User: The target is a flavoprotein from Actinomycetes: MSARAEIPPFTPRRLLLVVTGAIQAAHAPYWVTWLRGAYPDLEVRSVLTRSALRFTTEQAMSALTGHEAHLDEWPAGAPPRALHVDLAEWADAIIVHPASAHYVARAALGLADTPSLLVLHASSAPIAIAPSLPPGLEDNPVYRANLDLLARRPNVVVSATRQARSATTGRSDARGAAPLTTALRDVEELLRKLSEFSGKAAG
The starting nanobody is: QVQLQESGGGLVQPGGSLRLSCAASGDISSINAMGWYRQSPGKQRELVATITSSGSTYHVYSVKGRFTISRENAKNAWYLQMNSLKPEDTGVYYCHARLRKFLSSWGQGTQVTVSS

The predicted pose of the binder on its target:
């Protein structure tokens, strides 16, 4: 039973939403609309991987966020400011939703061949990663090792997946990304845990 | 830089009420959210309530219905109204400002004692 419009607490004011290539990327415009209604002071900027463009558009994300959406590729030429520096300084929180298995692996292994991956590695903001997985991948030992690597970073949380129906087989053996609200709760919990630790000795 | 000062603590009987105040100074525009935390002797600080810059509030289950966080923009002040106080509410209450990312600022705390 999905929570009926319960709005979780979410204290960051600047959210970078990274959308990667999985079917749930088609829901990203809905989530942006929901976010802006639920959190009136929240600014959302988005980065879309090339593969995410199969499921949503830069135009839709730009219009709904009110900020130009970025393609997750280095621009041609030599831009005056590096995109990853701008986004890393801007973001108070980062959510990758959905995170494809490909993106999870690249993030876990420290690859920085796209702007969003470099932002993830360089940012001191809280980061939630919401994987979307095909059948069978959740139990793959290489995938599990990648999750362990991501979890070693104190500012990173991997949101739990949800059981999902495979569109190909009709079986309930796929693992969809958690609802965005789960990633929001995970970010907020990370903020609480680290704030409580940081303030323990302070007057 | 944001500085926080709590006030309003004290000794109260079970079932009584107190109103805590938190006055903020410095770079107020940098505050993403304010919260109240409490700490009983020998325990970790725990969240009690938060309020965002847009006024959205959250209260933990143990105080929901009894405590209310609020703000007064004109005075750069935040409050925690505590009703139906219980001995387990005893502790030091801290005002907390959430800034950018994991940055935060804490007040020095105010003692609340609910005597049985």
């Amino acid at each position: 039973m999905s929570a009926r419009a319960e709005i979780p607490p979410f204290t960051p004011r600047r959210l970078l939403l990274v959308v990667t290539g999985a079917i749930q990327a088609a829901h990203a415009p809905y989530w942006v609309t929901w976010l802006r209604g639920a959190y009136p002071d929240l600014e959302v900027r988005s980065v879309l991987t090339r593969s995410a463009l199969r499921f949503t558009t830069e135009q839709a994300m730009s219009a709904l966020t009110g900020h130009e959406a970025h393609l997750d590729e280095w621009p041609a030429g030599a831009p005056p400011r590096a995109l990853h520096v701008d986004l890393a300084e801007w973001a108070d929180a980062i959510i990758v939703h959905p995170a494809s298995a490909h993106y999870v692996a690249r993030a876990a292994l420290g690859l920085a061949d796209t702007p969003s991956l470099l932002v993830l590695h360089a940012s001191s903001a809280p980061i939630a990663i919401a994987p979307s997985l095909p059948p069978g991948l959740e139990d793959n030992p290489v995938y599990r090792a990648n999750l362990d690597l991501l979890a070693r970073r104190p500012n990173v949380v991997v949101s739990a997946t949800r059981q999902a129906r495979s569109a190909t087989t009709g079986r309930s053996d796929a693992r969809g990304a958690a609802p965005l609200t789960t990633a929001l709760r995970d970010v907020e919990e990370l903020l609480r845990k680290l704030s409580e630790f940081s303030g323990k000795a302070a007057g | 830089q944001v500085q926080l000062q709590e006030s309003g603590g004290g000794l109260v009987q079970p079932g009584g009420s107190l109103r805590l105040s938190c006055a903020a100074s410095g770079d107020i525009s940098s505050i993403n959210a304010m919260g109240w935390y409490r700490q009983s002797p020998g325990k970790q600080r725990e969240l009690v309530a938060t309020i965002t810059s847009s006024g959205s509030t959250y209260h933990v289950y143990s105080v929901k219905g009894r405590f209310t966080i609020s703000r007064e923009n004109a005075k750069n002040a935040w409050y925690l109204q505590m009703n139906s106080l219980k001995p387990e509410d005893t502790g030091v209450y801290y005002c907390h400002a959430r800034l950018r990312k994991f940055l935060s600022s804490w007040g020095q705390g105010t003692q609340v004692t609910v005597s049985s």
How does it sit?

Model: Every structure and binding effect here is computed, not measured. Numbering is sequential along each chain, not an antibody scheme.

The binder's CDR3 pairs R100 with target D92 and nestles F102 among target residues including A125, P126, L191 and L194. CDR2 hydrogen-bonds to target D41, while CDR1 rests against target T11 and R13.

User: Is the S104N variant a weaker or stronger partner for the target?

Model: Much weaker, the prediction suggests. Binder S104 only grazes target S195, and with asparagine no reliable pose emerges. So light a contact doesn't explain the loss.

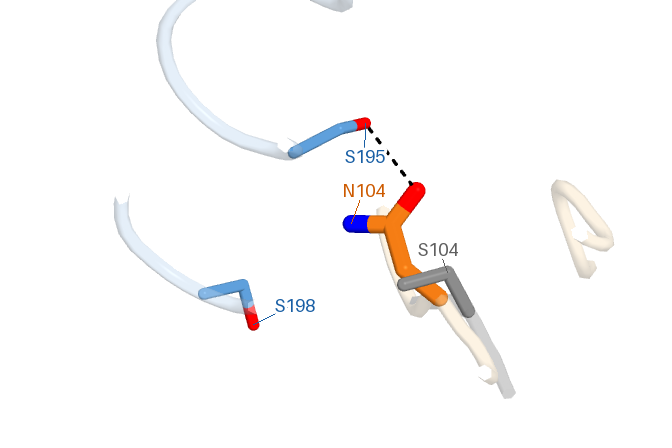
S104N beside target S195 and S198, with the old side chain gray, the new one orange and target residues blue. In every panel, a dashed line is a polar contact in that particular model; some don't hold up in repeat predictions, and the text doesn't count them.

User: True or false: N32D/A33M/H96Q would cost some binding.

Model: True, predicted binding falls. Binder D32 forms salt bridges with target R13 and R14, but faces a like charge in target D92, formerly a hydrogen-bond partner. Binder M33 touches target R13 as well as T11, and position 96 still skims target S195. The pose shifts, and no single substitution can be blamed.

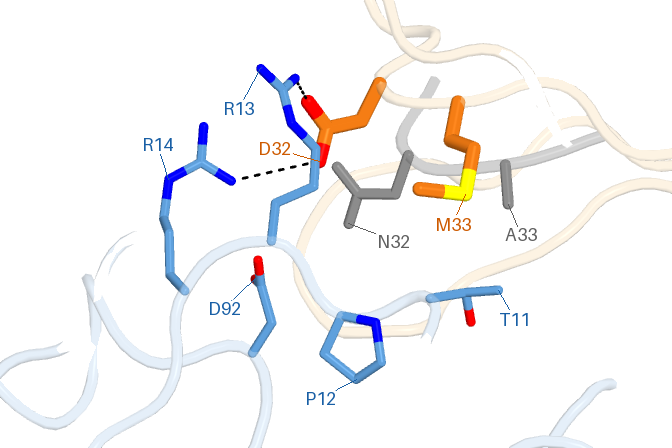
N32D/A33M near target T11, R13, R14 and D92.

User: Would R98P/F102V/S104Y outcompete the working design?

Model: No, it is expected to lose heavily, with no dependable pose. It alters binder R98, which lies against target L191, along with the well-packed F102 and peripheral S104, so their effects can't be separated.

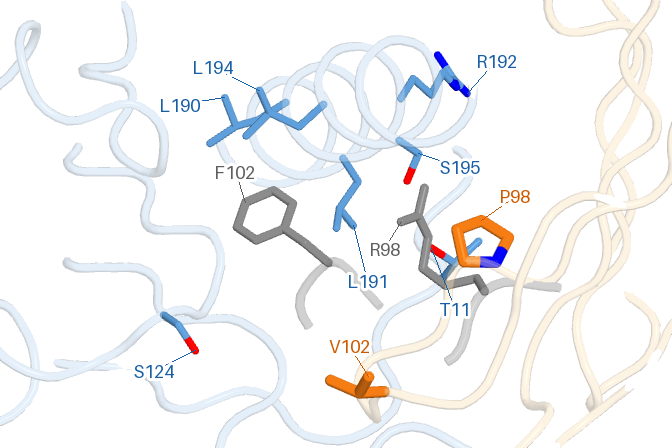
R98P/F102V overlaid on the earlier pose, near target S124, L191 and L194.

User: Does N32D alone weaken or strengthen the association?

Model: It greatly weakens the modelled association, leaving the pose uncertain. Binder N32 hydrogen-bonds to target D92, which an aspartate probably repels.

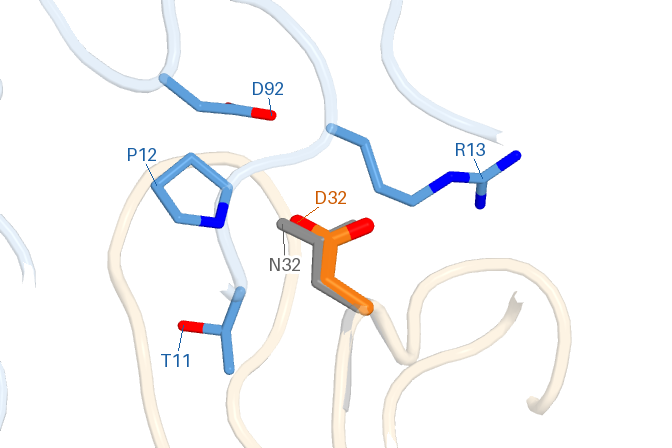
N32D overlaid on the earlier pose, near target R13 and D92.

User: Is A33D a weaker or stronger partner?

Model: Far weaker, by prediction. Binder A33 rests on target T11, whereas the variant has no convincing placement. Burying a charge there may be costly.

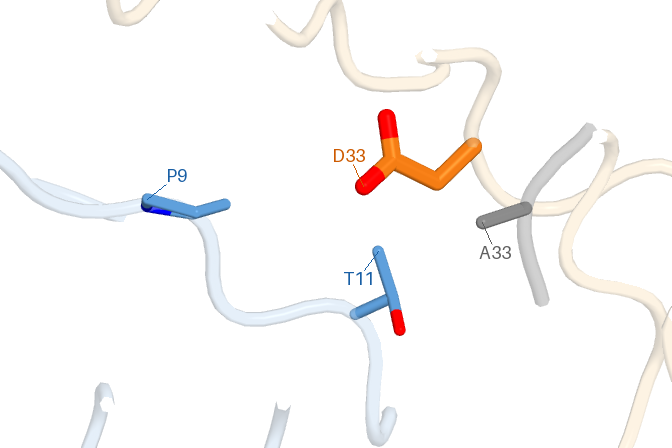
A33D beside target P9 and T11.

User: True or false: Y58T would cost some binding.

Model: True, much of the computed binding goes, along with any settled pose. Binder Y58 lies against target P9. Aromatic rings pack well on proline, and threonine is probably too short.

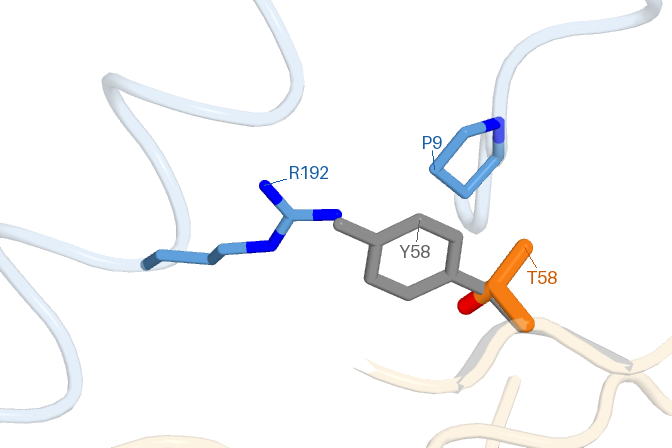
Y58T overlaid on the earlier pose, near target P9 and R192.

User: Would S53I outcompete the working design?

Model: Yes, it is predicted to. This CDR2 position trades a hydrogen bond to target D41 for packing against target R13, whose aliphatic stem may suit isoleucine. Binder K101 also gains a backbone hydrogen bond to target D92. S53I enters the working design.

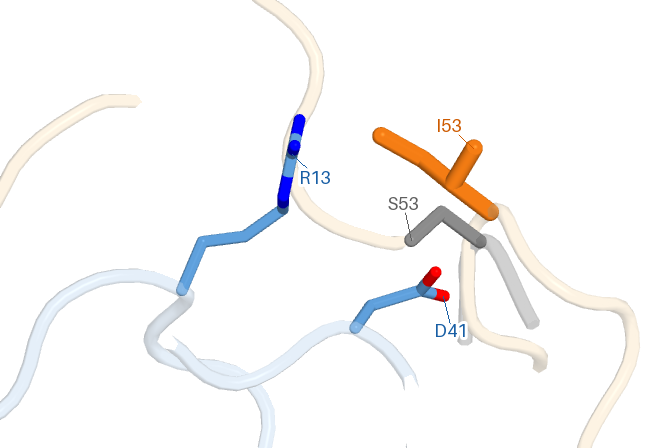
S53I with target R13 and D41.

User: Does S104G weaken or strengthen the association?

Model: Neither, as modelled. The faint contact with target S195 disappears, while the binder's framework gains contacts at target E196, G199 and K200. The working design keeps serine.

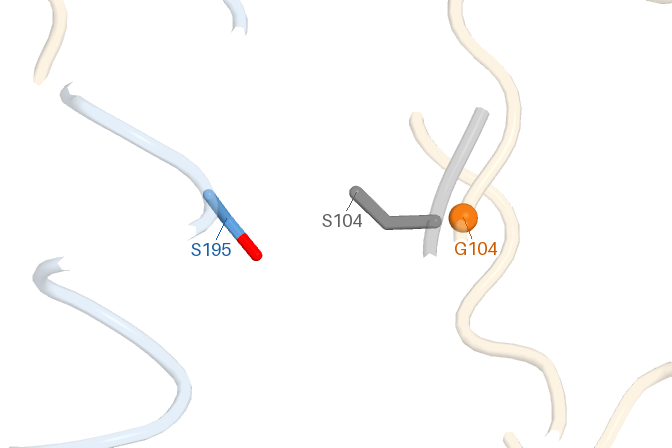
S104G beside target S195.

User: Is Y58F a weaker or stronger partner?

Model: Apparently neither, with predicted binding about level. Both rings rest on target P9, suggesting that the hydroxyl is dispensable. Tyrosine stays.

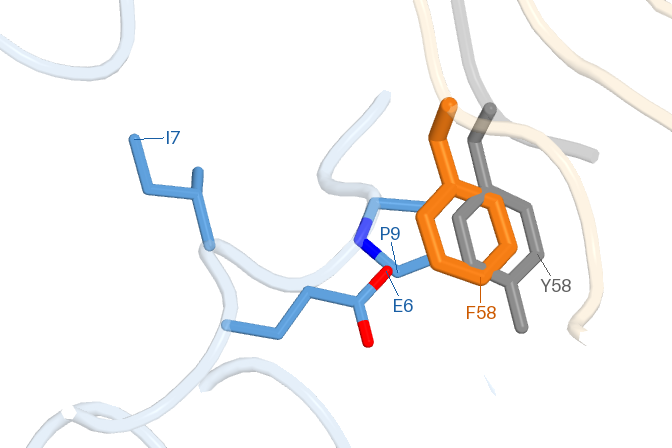
Y58F near target E6, I7 and P9.

User: True or false: R100S would cost some binding.

Model: True, a large loss is predicted. Binder R100 forms a salt bridge with target D92 and hydrogen-bonds to the backbone of target E89 and W90. Serine holds no lasting contact, and the pose moves. Arginine's bonds seem to outweigh repulsion from nearby target R14.

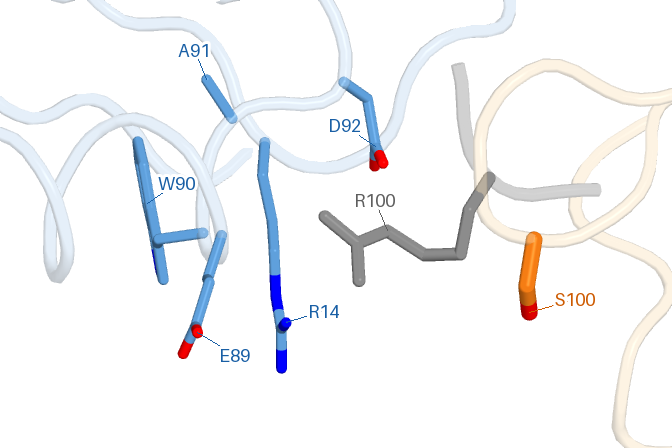
R100S with target R14, E89, W90 and D92.

User: Would T52R outcompete the working design?

Model: Yes, the prediction favors it. Binder T52 hardly reaches target D41. Arginine forms a salt bridge with it, leans on target Y39 and hydrogen-bonds to the backbone of target F10 and P12. Its length and charged tip let it span two loops, which probably outweighs the hydrogen bonds lost by binder N32 and the S54 backbone. T52R joins S53I in the working design.

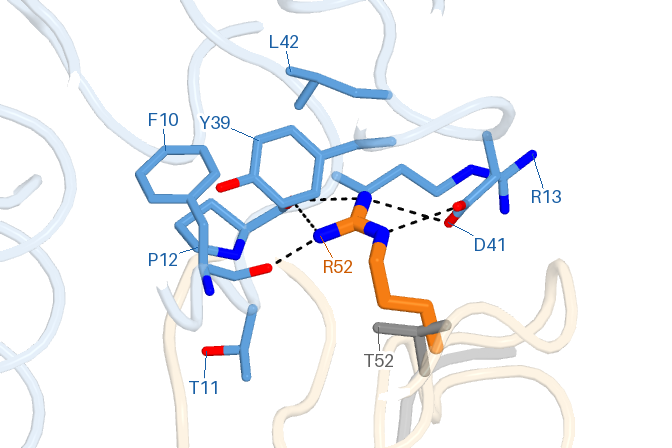
T52R among target F10, P12, Y39 and D41.

User: Does R98P weaken or strengthen the association?

Model: It sharply weakens the computed association. Binder R98 now hydrogen-bonds to target T11 and packs against both T11 and L191. Proline keeps only the T11 packing, and may also constrain CDR3.

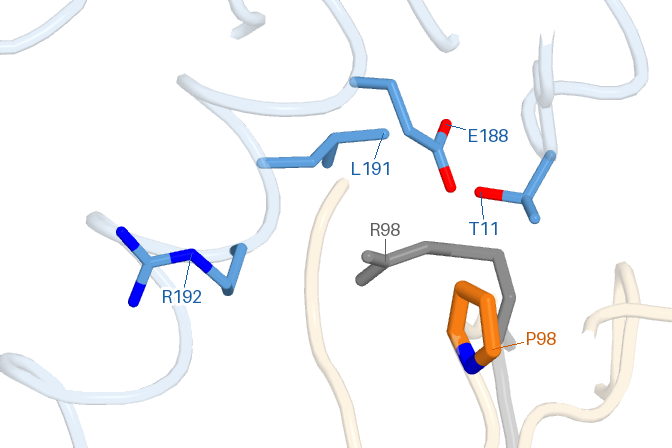
R98P near target T11 and L191.

User: Is S54Y a weaker or stronger partner?

Model: Much weaker, as predicted binding goes. Binder S54 fits against target P40 and D41, hydrogen-bonding to the latter. Tyrosine retains just the packing on D41, so this spot seems to suit a small polar group.

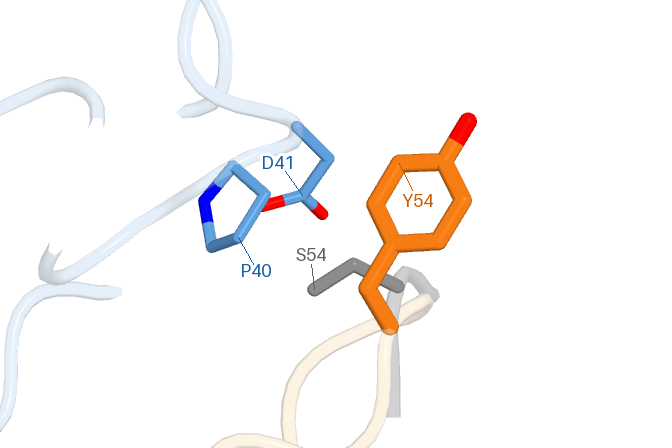
S54Y beside target P40 and D41.

User: True or false: R52M would cost some binding.

Model: True, and the expected loss is large. Methionine touches target P9 and F10 but cannot reproduce arginine's salt bridge or backbone hydrogen bonds. Length alone seems insufficient.

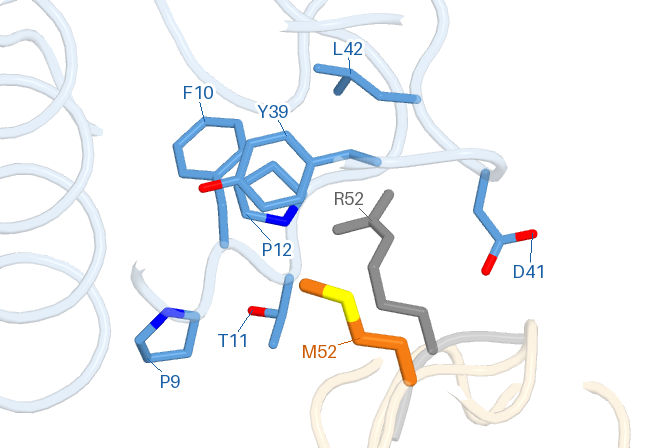
R52M among target P9, F10, P12 and D41.

User: Would I53W/F102V/S104N outcompete the working design?

Model: Yes, it is expected to. Binder I53, by now resting on target D41, gives way to a tryptophan that hydrogen-bonds to D41 through the backbone. Binder V102 gives up phenylalanine's contacts with target D92 and S124 to P126, and sits on the hydrophobic helix residues L191 and L194. Binder N104 turns a glancing contact with target S195 into a hydrogen bond.

All three enter the working design, and none can be credited alone. S104N by itself is very unfavorable in the starting design, so context appears to matter.

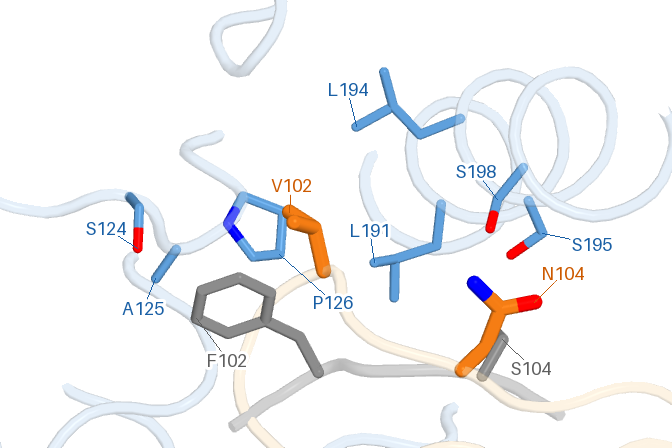
F102V/S104N near target P126, L191, L194 and S195.

User: Does R52Y weaken or strengthen the association?

Model: It weakens it greatly in the prediction. Tyrosine lies along target P9, F10 and T11 without arginine's polar bonds, and binder S54 loses its hold on target P40 and D41. Aromatic bulk seems a poor replacement.

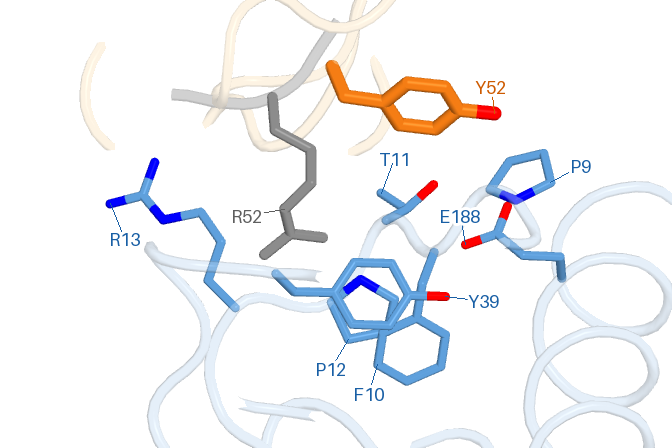
R52Y with target P9, F10, T11 and Y39.

User: Is R52S a weaker or stronger partner?

Model: Far weaker, as computed. Serine makes no consistent contact, presumably being too short to link the target loops, and binder S54 again loses its hydrogen bond to target D41.

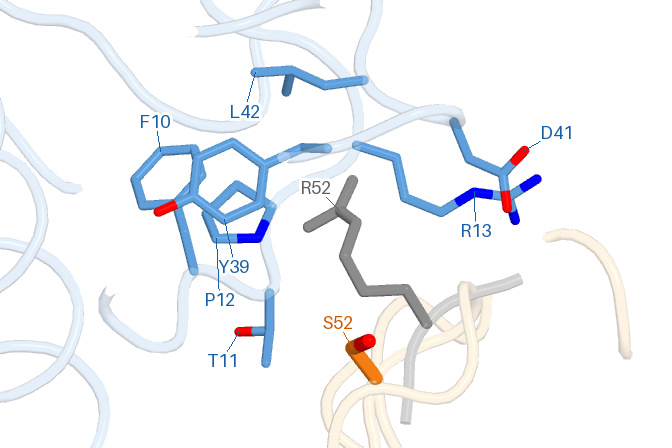
R52S near target F10, P12, Y39 and D41.

User: True or false: H96T would cost some binding.

Model: True, predicted binding drops steeply. Binder H96 only brushes target S195, and threonine has no steady partner. Binder N32 loses its hydrogen bond to target D92, but that also happens with the favorable T52R, so the contacts leave this unexplained.

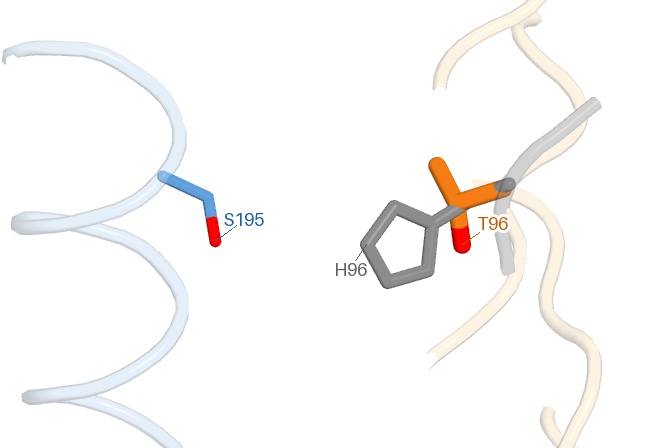
H96T beside target S195.

User: Which design comes out best overall?

Model: The one carrying T52R/S53W/F102V/S104N, predicted to bind far better than the start, with a confidently modelled interface: QVQLQESGGGLVQPGGSLRLSCAASGDISSINAMGWYRQSPGKQRELVATIRWSGSTYHVYSVKGRFTISRENAKNAWYLQMNSLKPEDTGVYYCHARLRKVLNSWGQGTQVTVSS

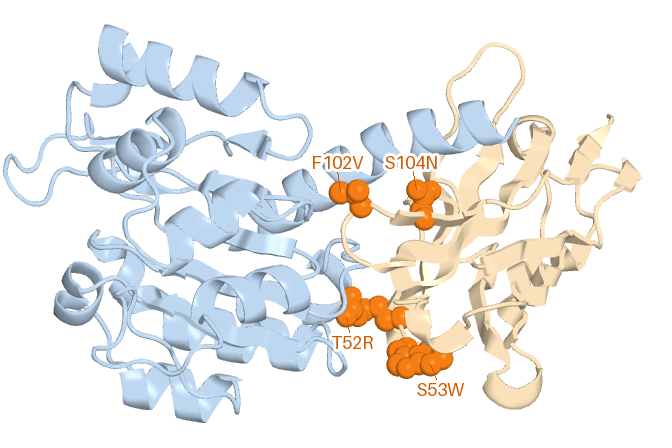
The final complex, with the target pale blue, the binder pale orange and side chains that differ from the start as orange spheres.

User: What does this target want from a binder?

Model: The predictions favor two binder arginines, each pairing with an aspartate and bonding to target backbone: R52 at target D41, and R100 at target D92. Around them, they favor a small polar S54 at target D41, an aromatic ring at binder position 58 on target P9, and binder R98 spanning target T11 and L191. Hydrophobic V102 and polar N104 suit the target helix around L191 to S195, though only their combination with binder W53 is supported.

They disfavor aspartate at binder positions 32 and 33, tyrosine at 54, threonine at 58 or 96, proline at 98, and every tested replacement of R52 or R100.